# Sequence variants of a nanobody against an Amphi-Trp domain

The target is a bacterial Amphi-Trp domain-containing protein.

Target sequence: MRQAKTSFRHESLQDSKSIQDFLKAISKGLNKGSLQFSDEDGKIVMKPEGLLNVKLTASQDEAKHVIDLRISWQVDDGEIDKKTLTIS

Starting nanobody, numbered sequentially: QGQLVESGGGLVQPGGSLRLSCADAGDLFSFSILAWYRQAPGKERELVARIRVGGSTDYADFVKGRFTISRDNAKSTLYLQMNSLKPEDTAMYYCARWIILSADPNYDYWGQGTRVTVSA

All structures and binding outcomes here are computational estimates, and none has been measured.

## 1. L101W/N106T

Binder Leu101 and Asn106 lie in CDR3, their contacts unknown because the starting design cannot be placed reliably on the target. With L101W/N106T, predicted binding weakens. The variant's placement is also uncertain, so no contact explains the decline. The starting design remains the reference, the best variant so far.

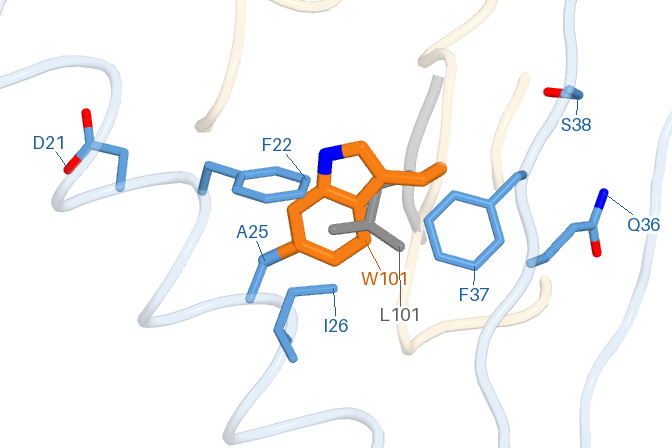
L101W near target Phe22, Ala25 and Phe37, with the old side chain gray, the new one orange and target residues blue. These views use one predicted model apiece and draw its polar contacts as dashes; a bond that most other predictions lack is treated as absent in the text.

## 2. S30Y/F31L

Ser30 and Phe31, in CDR1, have no assignable partners. S30Y/F31L in the binder is expected to leave affinity about the same. Adding one aromatic ring while removing its neighbor yields no dependable binding geometry, and neither mutation is kept.

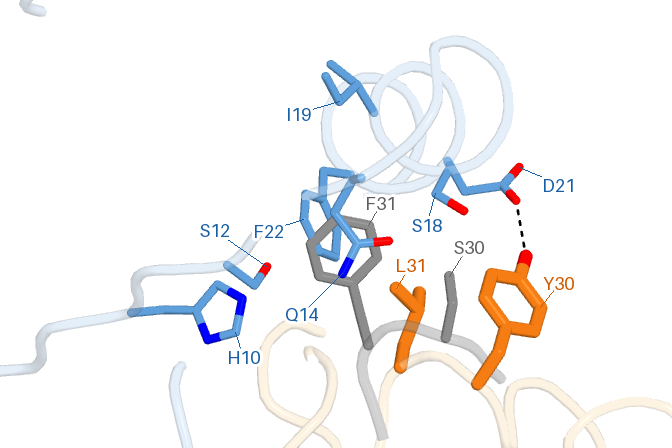
S30Y/F31L near target His10, Gln14, Ser18 and Phe22.

## 3. R50N

R50N removes a positive charge from binder Arg50, a CDR2 residue whose contacts are unresolved. Against the reference, the variant is computed to be roughly equivalent. Its position on the target stays uncertain, and arginine is retained.

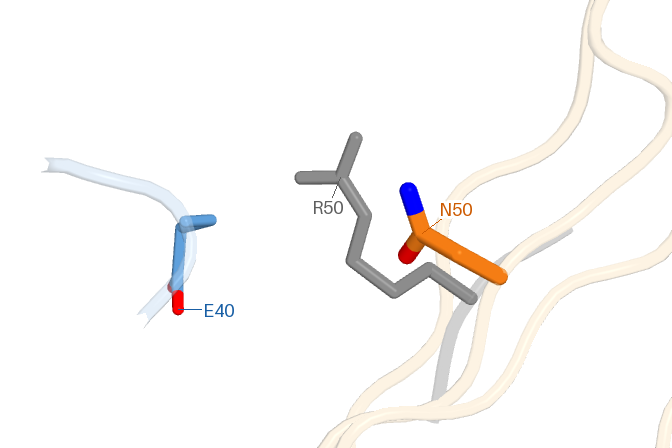
R50N near target Glu40.

## 4. F31W

F31W enlarges the ring of binder Phe31, which has no defined contacts. Should it be adopted, the target is predicted to be held more tightly. The complex is now modelled with confidence: Trp31 rests against target His10, Gln14, Ser18 and Phe22, and hydrogen-bonds to the backbone and side chain of Ser18. The indole probably suits this junction of loop and helix by offering a broader surface and a hydrogen-bond donor that phenylalanine lacks. This variant becomes the reference.

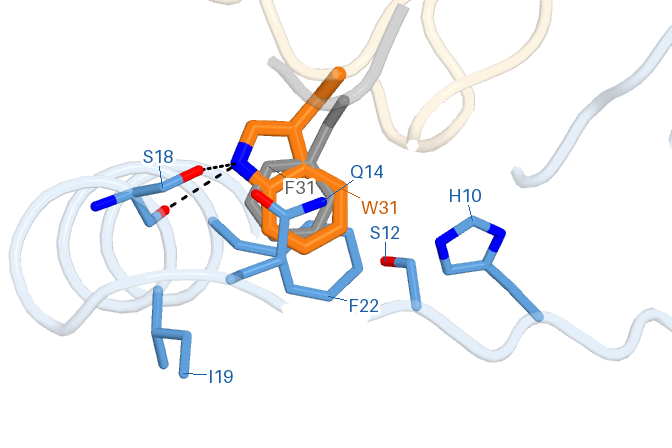
F31W near target His10, Gln14, Ser18 and Phe22.

## 5. V53T/S102L

Binder Val53, in CDR2, touches target His10, while CDR3 Ser102 pairs with the backbone of target Gln36. If V53T/S102L is introduced, the target is expected to find the binder an essentially unchanged partner. Thr53 adds a hydrogen bond to His10, and Leu102 preserves the pairing, which needs no particular side chain. Binder Ser30 gains a bond to target Gln14 as Trp31 loses one to Ser18, perhaps an even exchange. The reference stands.

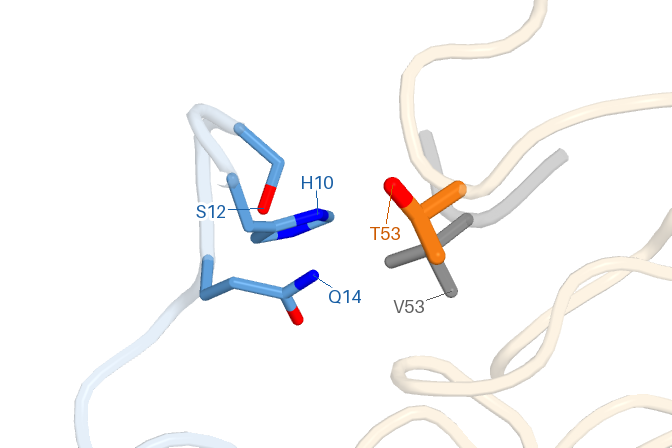
V53T near target His10, Ser12 and Gln14.

## 6. I100F

CDR3 Ile100 lies against target Phe8, His10 and Phe22 and pairs with the backbone of Ser38. With I100F, the modelled binder holds the target about as firmly. Phe100 loses the Phe22 contact but keeps the others, suggesting that another large hydrophobic residue can serve here. Isoleucine is retained.

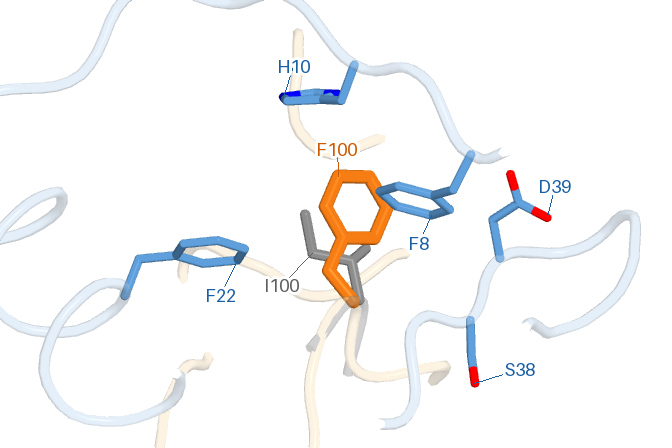
I100F near target Phe8, His10, Phe22 and Ser38.

## 7. W31F/R52G

Binder Trp31 hydrogen-bonds to target Ser18, and CDR2 Arg52 forms a salt bridge with target Glu40. With W31F/R52G, predicted binding weakens. The binder can no longer be placed reliably. Reversing step 4 probably contributes, and glycine cannot form the salt bridge, although that cost is not isolated. Both mutations are discarded.

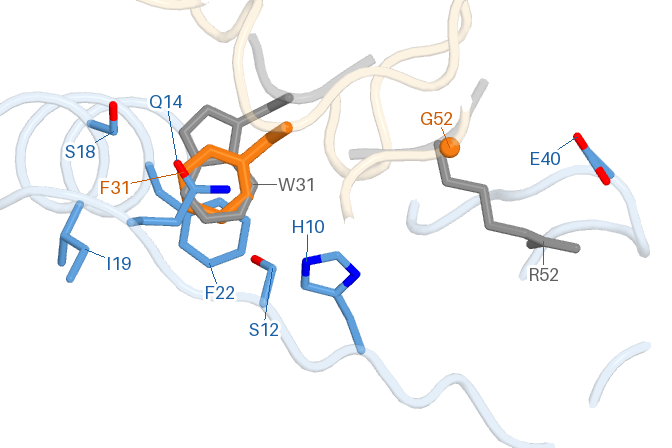
W31F/R52G near target Ser18, Phe22 and Glu40.

## 8. P105N

CDR3 Pro105 only grazes target Ser34, Gln36 and Lys43. P105N is expected to leave affinity essentially intact. Asn105 makes no persistent contact, consistent with a peripheral position, and the reference is unchanged.

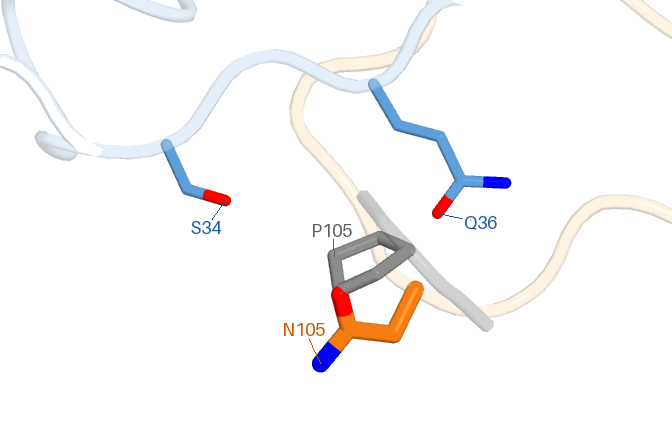
P105N near target Ser34 and Gln36.

## 9. L101W/A103N

Binder Leu101 sits between the target's helix (Phe22, Ala25, Ile26) and strand (Leu35, Phe37), while binder Ala103 touches target Lys28. Compared with the reference, L101W/A103N is computed to be about equivalent. Trp101 keeps Phe22, Ala25 and Phe37, and Asn103 meets target Gln36. CDR3 loses backbone hydrogen bonds to the strand while binder Ser30 gains a bond to target Gln14, so the contacts do not readily explain the tolerance. Neither mutation is kept.

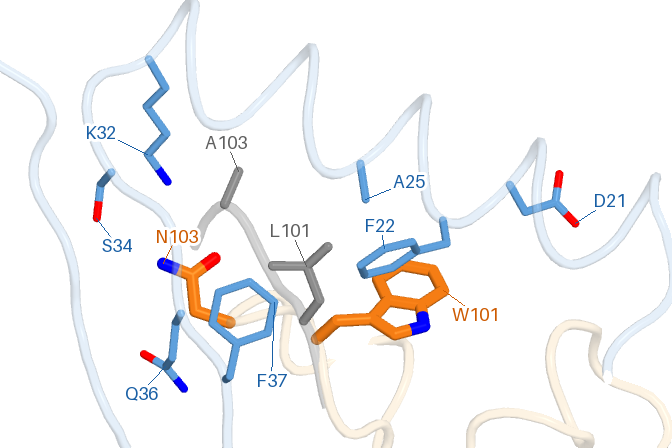
L101W/A103N near target Phe22, Ala25, Gln36 and Phe37.

## 10. L101I/D108E

Binder Leu101 occupies that hydrophobic patch, and CDR3 Asp108 forms a salt bridge with target Arg2. Should L101I/D108E be adopted, the target is predicted to be held more tightly. Ile101 touches the same residues as leucine, Glu108 has no stable partner, and binder Tyr107 gains contact with target Gln36. Isoleucine's branching may fit the patch better, but neither mutation can be credited alone. Both enter the reference.

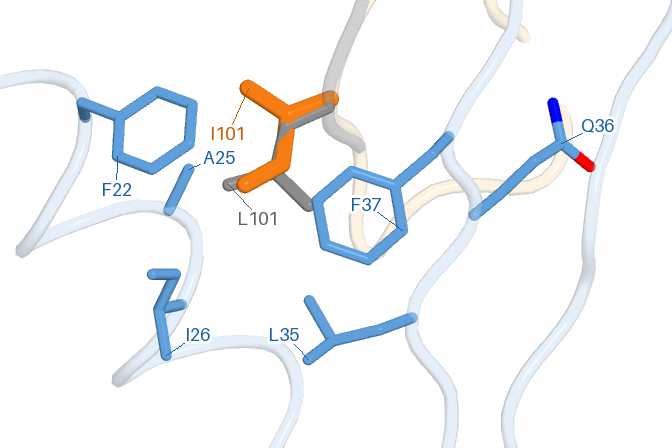
L101I near target Phe22, Ala25, Ile26, Leu35 and Phe37.

## 11. W98L/Y107N

In CDR3, Trp98 scarcely reaches target Arg2, and Tyr107 leans on target Gln36 and Ser38. If W98L/Y107N is engineered in, the target is expected to find the binder a far tighter partner. Leu98 fits against target Arg2, Ser38 and Asp39, Asn107 hydrogen-bonds to Gln36 and Ser38, and binder Glu108 gains a salt bridge with Arg2. Smaller side chains plausibly let the loop settle against the strand, where an amide complements the polar residues. The pair is carried forward, its separate contributions unknown.

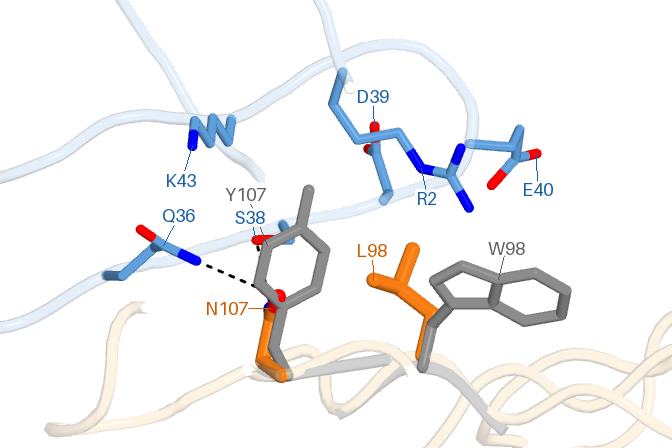
W98L/Y107N near target Arg2, Gln36, Ser38 and Asp39.

## 12. L28W/I101T

CDR1 Leu28 touches target Asp21 and Ala25, while binder Ile101 now contacts target Phe22, Ala25, Ile26 and Phe37. With L28W/I101T, the modelled binder holds the target less firmly. Trp28 adds contact with target Lys24, but Thr101 loses Ala25 and Ile26. The smaller, polar threonine probably suits the hydrophobic patch poorly, though a cost from Trp28 cannot be excluded. The reference stands.

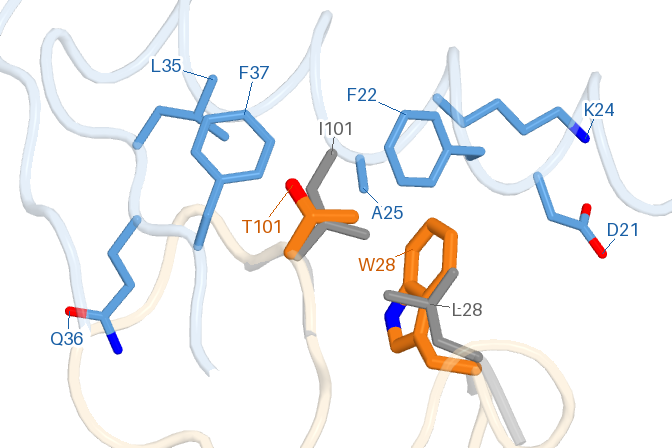
L28W/I101T near target Asp21, Phe22, Lys24, Ala25 and Phe37.

## 13. I100L/S102F

Binder Ile100 contacts target Phe8, His10 and Ser38, and both it and Ser102 pair with the target strand's backbone. With I100L/S102F, predicted binding weakens sharply. The backbone bonds survive, but Leu100 no longer packs against Ser38, binder Trp31 loses packing against target Ser18, and binder Asn107 loses its bond to target Gln36. Since I100F and S102L are tolerated in an earlier reference, these particular shapes may disturb the more closely fitted loop. Neither mutation is kept.

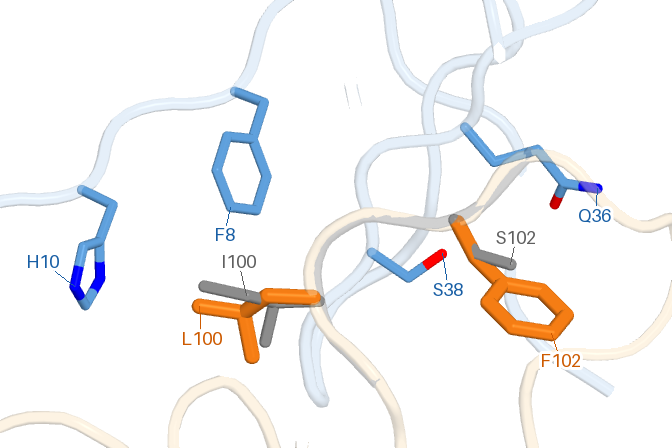
I100L/S102F near target Phe8, His10, Gln36 and Ser38.

## 14. W31F/L98K

Binder Trp31 bonds to target Ser18, and binder Leu98 lies against target Arg2, Ser38 and Asp39. W31F/L98K is expected to lower affinity greatly. Phe31 keeps the packing but not the hydrogen bonds, while Lys98 trades leucine's packing for a bond to the Asp39 backbone. Losing the indole probably matters, as step 4 implies, and a positive charge near Arg2 may add to the cost. Both mutations are discarded.

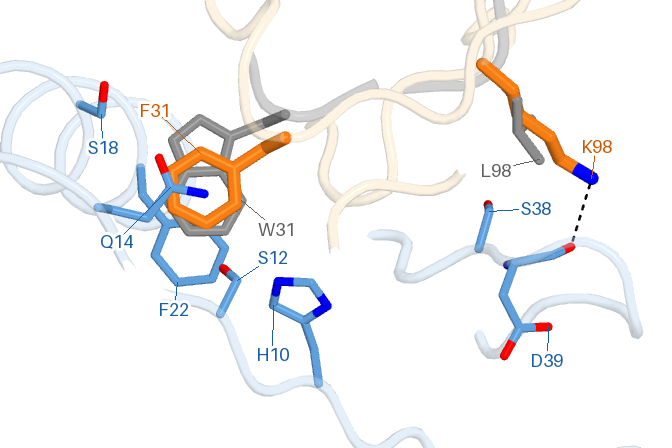
W31F/L98K near target Ser18, Phe22, Ser38 and Asp39.

## 15. L28N/L98V

Binder Leu28 rests on the target helix at Asp21 and Ala25, and binder Leu98 spans target Arg2, Ser38 and Asp39. Against the reference, L28N/L98V is computed to be far worse. Asn28 has no lasting contact, while Val98 instead touches target Glu40 and makes a backbone hydrogen bond with Arg2. Binder Trp31 also loses a bond to target Ser18. Poorer packing at either mutated site could be responsible, and both leucines are retained.

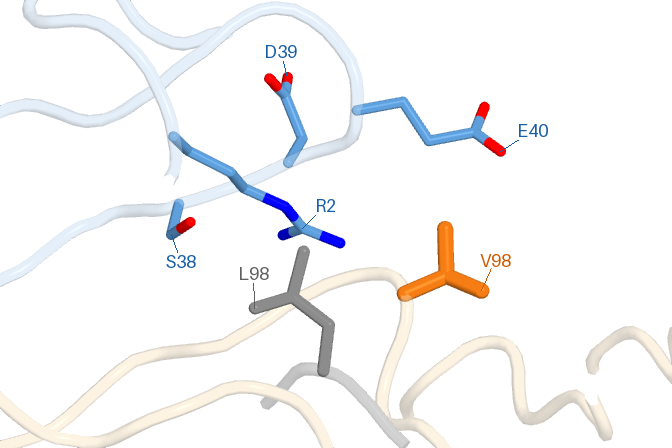
L98V near target Arg2, Ser38, Asp39 and Glu40.

## 16. L98P/N107S

Binder Leu98 contacts target Arg2, Ser38 and Asp39, and binder Asn107 bonds to target Gln36 and Ser38. Should L98P/N107S be adopted, the target is predicted to be held far more weakly. Pro98 only brushes Arg2 and Ser38, and Ser107 hardly reaches Gln36. Both side chains are probably too short, and proline may also distort the backbone. The reference is unchanged.

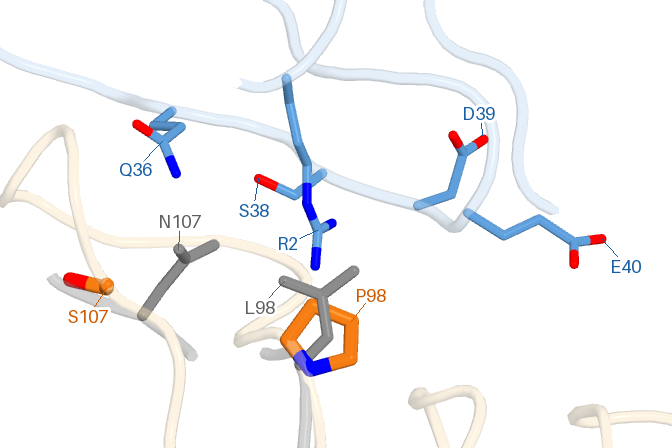
L98P/N107S near target Arg2, Gln36, Ser38 and Asp39.

## The preferred design and its interface

The highest-ranked design is that of step 11, carrying F31W/W98L/L101I/Y107N/D108E. It has a confidently modelled interface and is predicted to bind far better than the start.

Final sequence: QGQLVESGGGLVQPGGSLRLSCADAGDLFSWSILAWYRQAPGKERELVARIRVGGSTDYADFVKGRFTISRDNAKSTLYLQMNSLKPEDTAMYYCARLIIISADPNNEYWGQGTRVTVSA

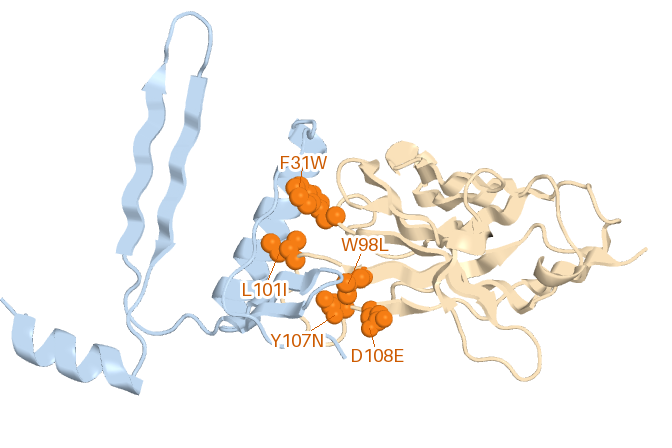
The final complex, with the target pale blue, the binder pale orange and side chains that differ from the start as orange spheres.

The predictions favor a binder that covers the target's hydrophobic patch and follows the adjoining strand. Tryptophan at binder position 31, combining packing with hydrogen bonds to target Ser18, is the only gain isolated by a single mutation. Paired mutations support leucine at 28 against the helix, isoleucine at 101 between helix and strand, leucine at 98 beside target Arg2, and asparagine at 107 for bonding to target Gln36 and Ser38. Binder Ile100 adds a hydrophobic side chain against target Phe8 and His10 and, with Ser102, pairs with the strand backbone. Binder Arg52 and Glu108 complement the charges of target Glu40 and Arg2, while positions 53 and 105 tolerate the polar replacements tried.

The predictions disfavor phenylalanine at 31. They also argue against lysine, valine or proline at 98, asparagine at 28, threonine at 101, serine at 107, glycine at 52, and Leu100 combined with Phe102, although each of these is assessed only alongside another mutation.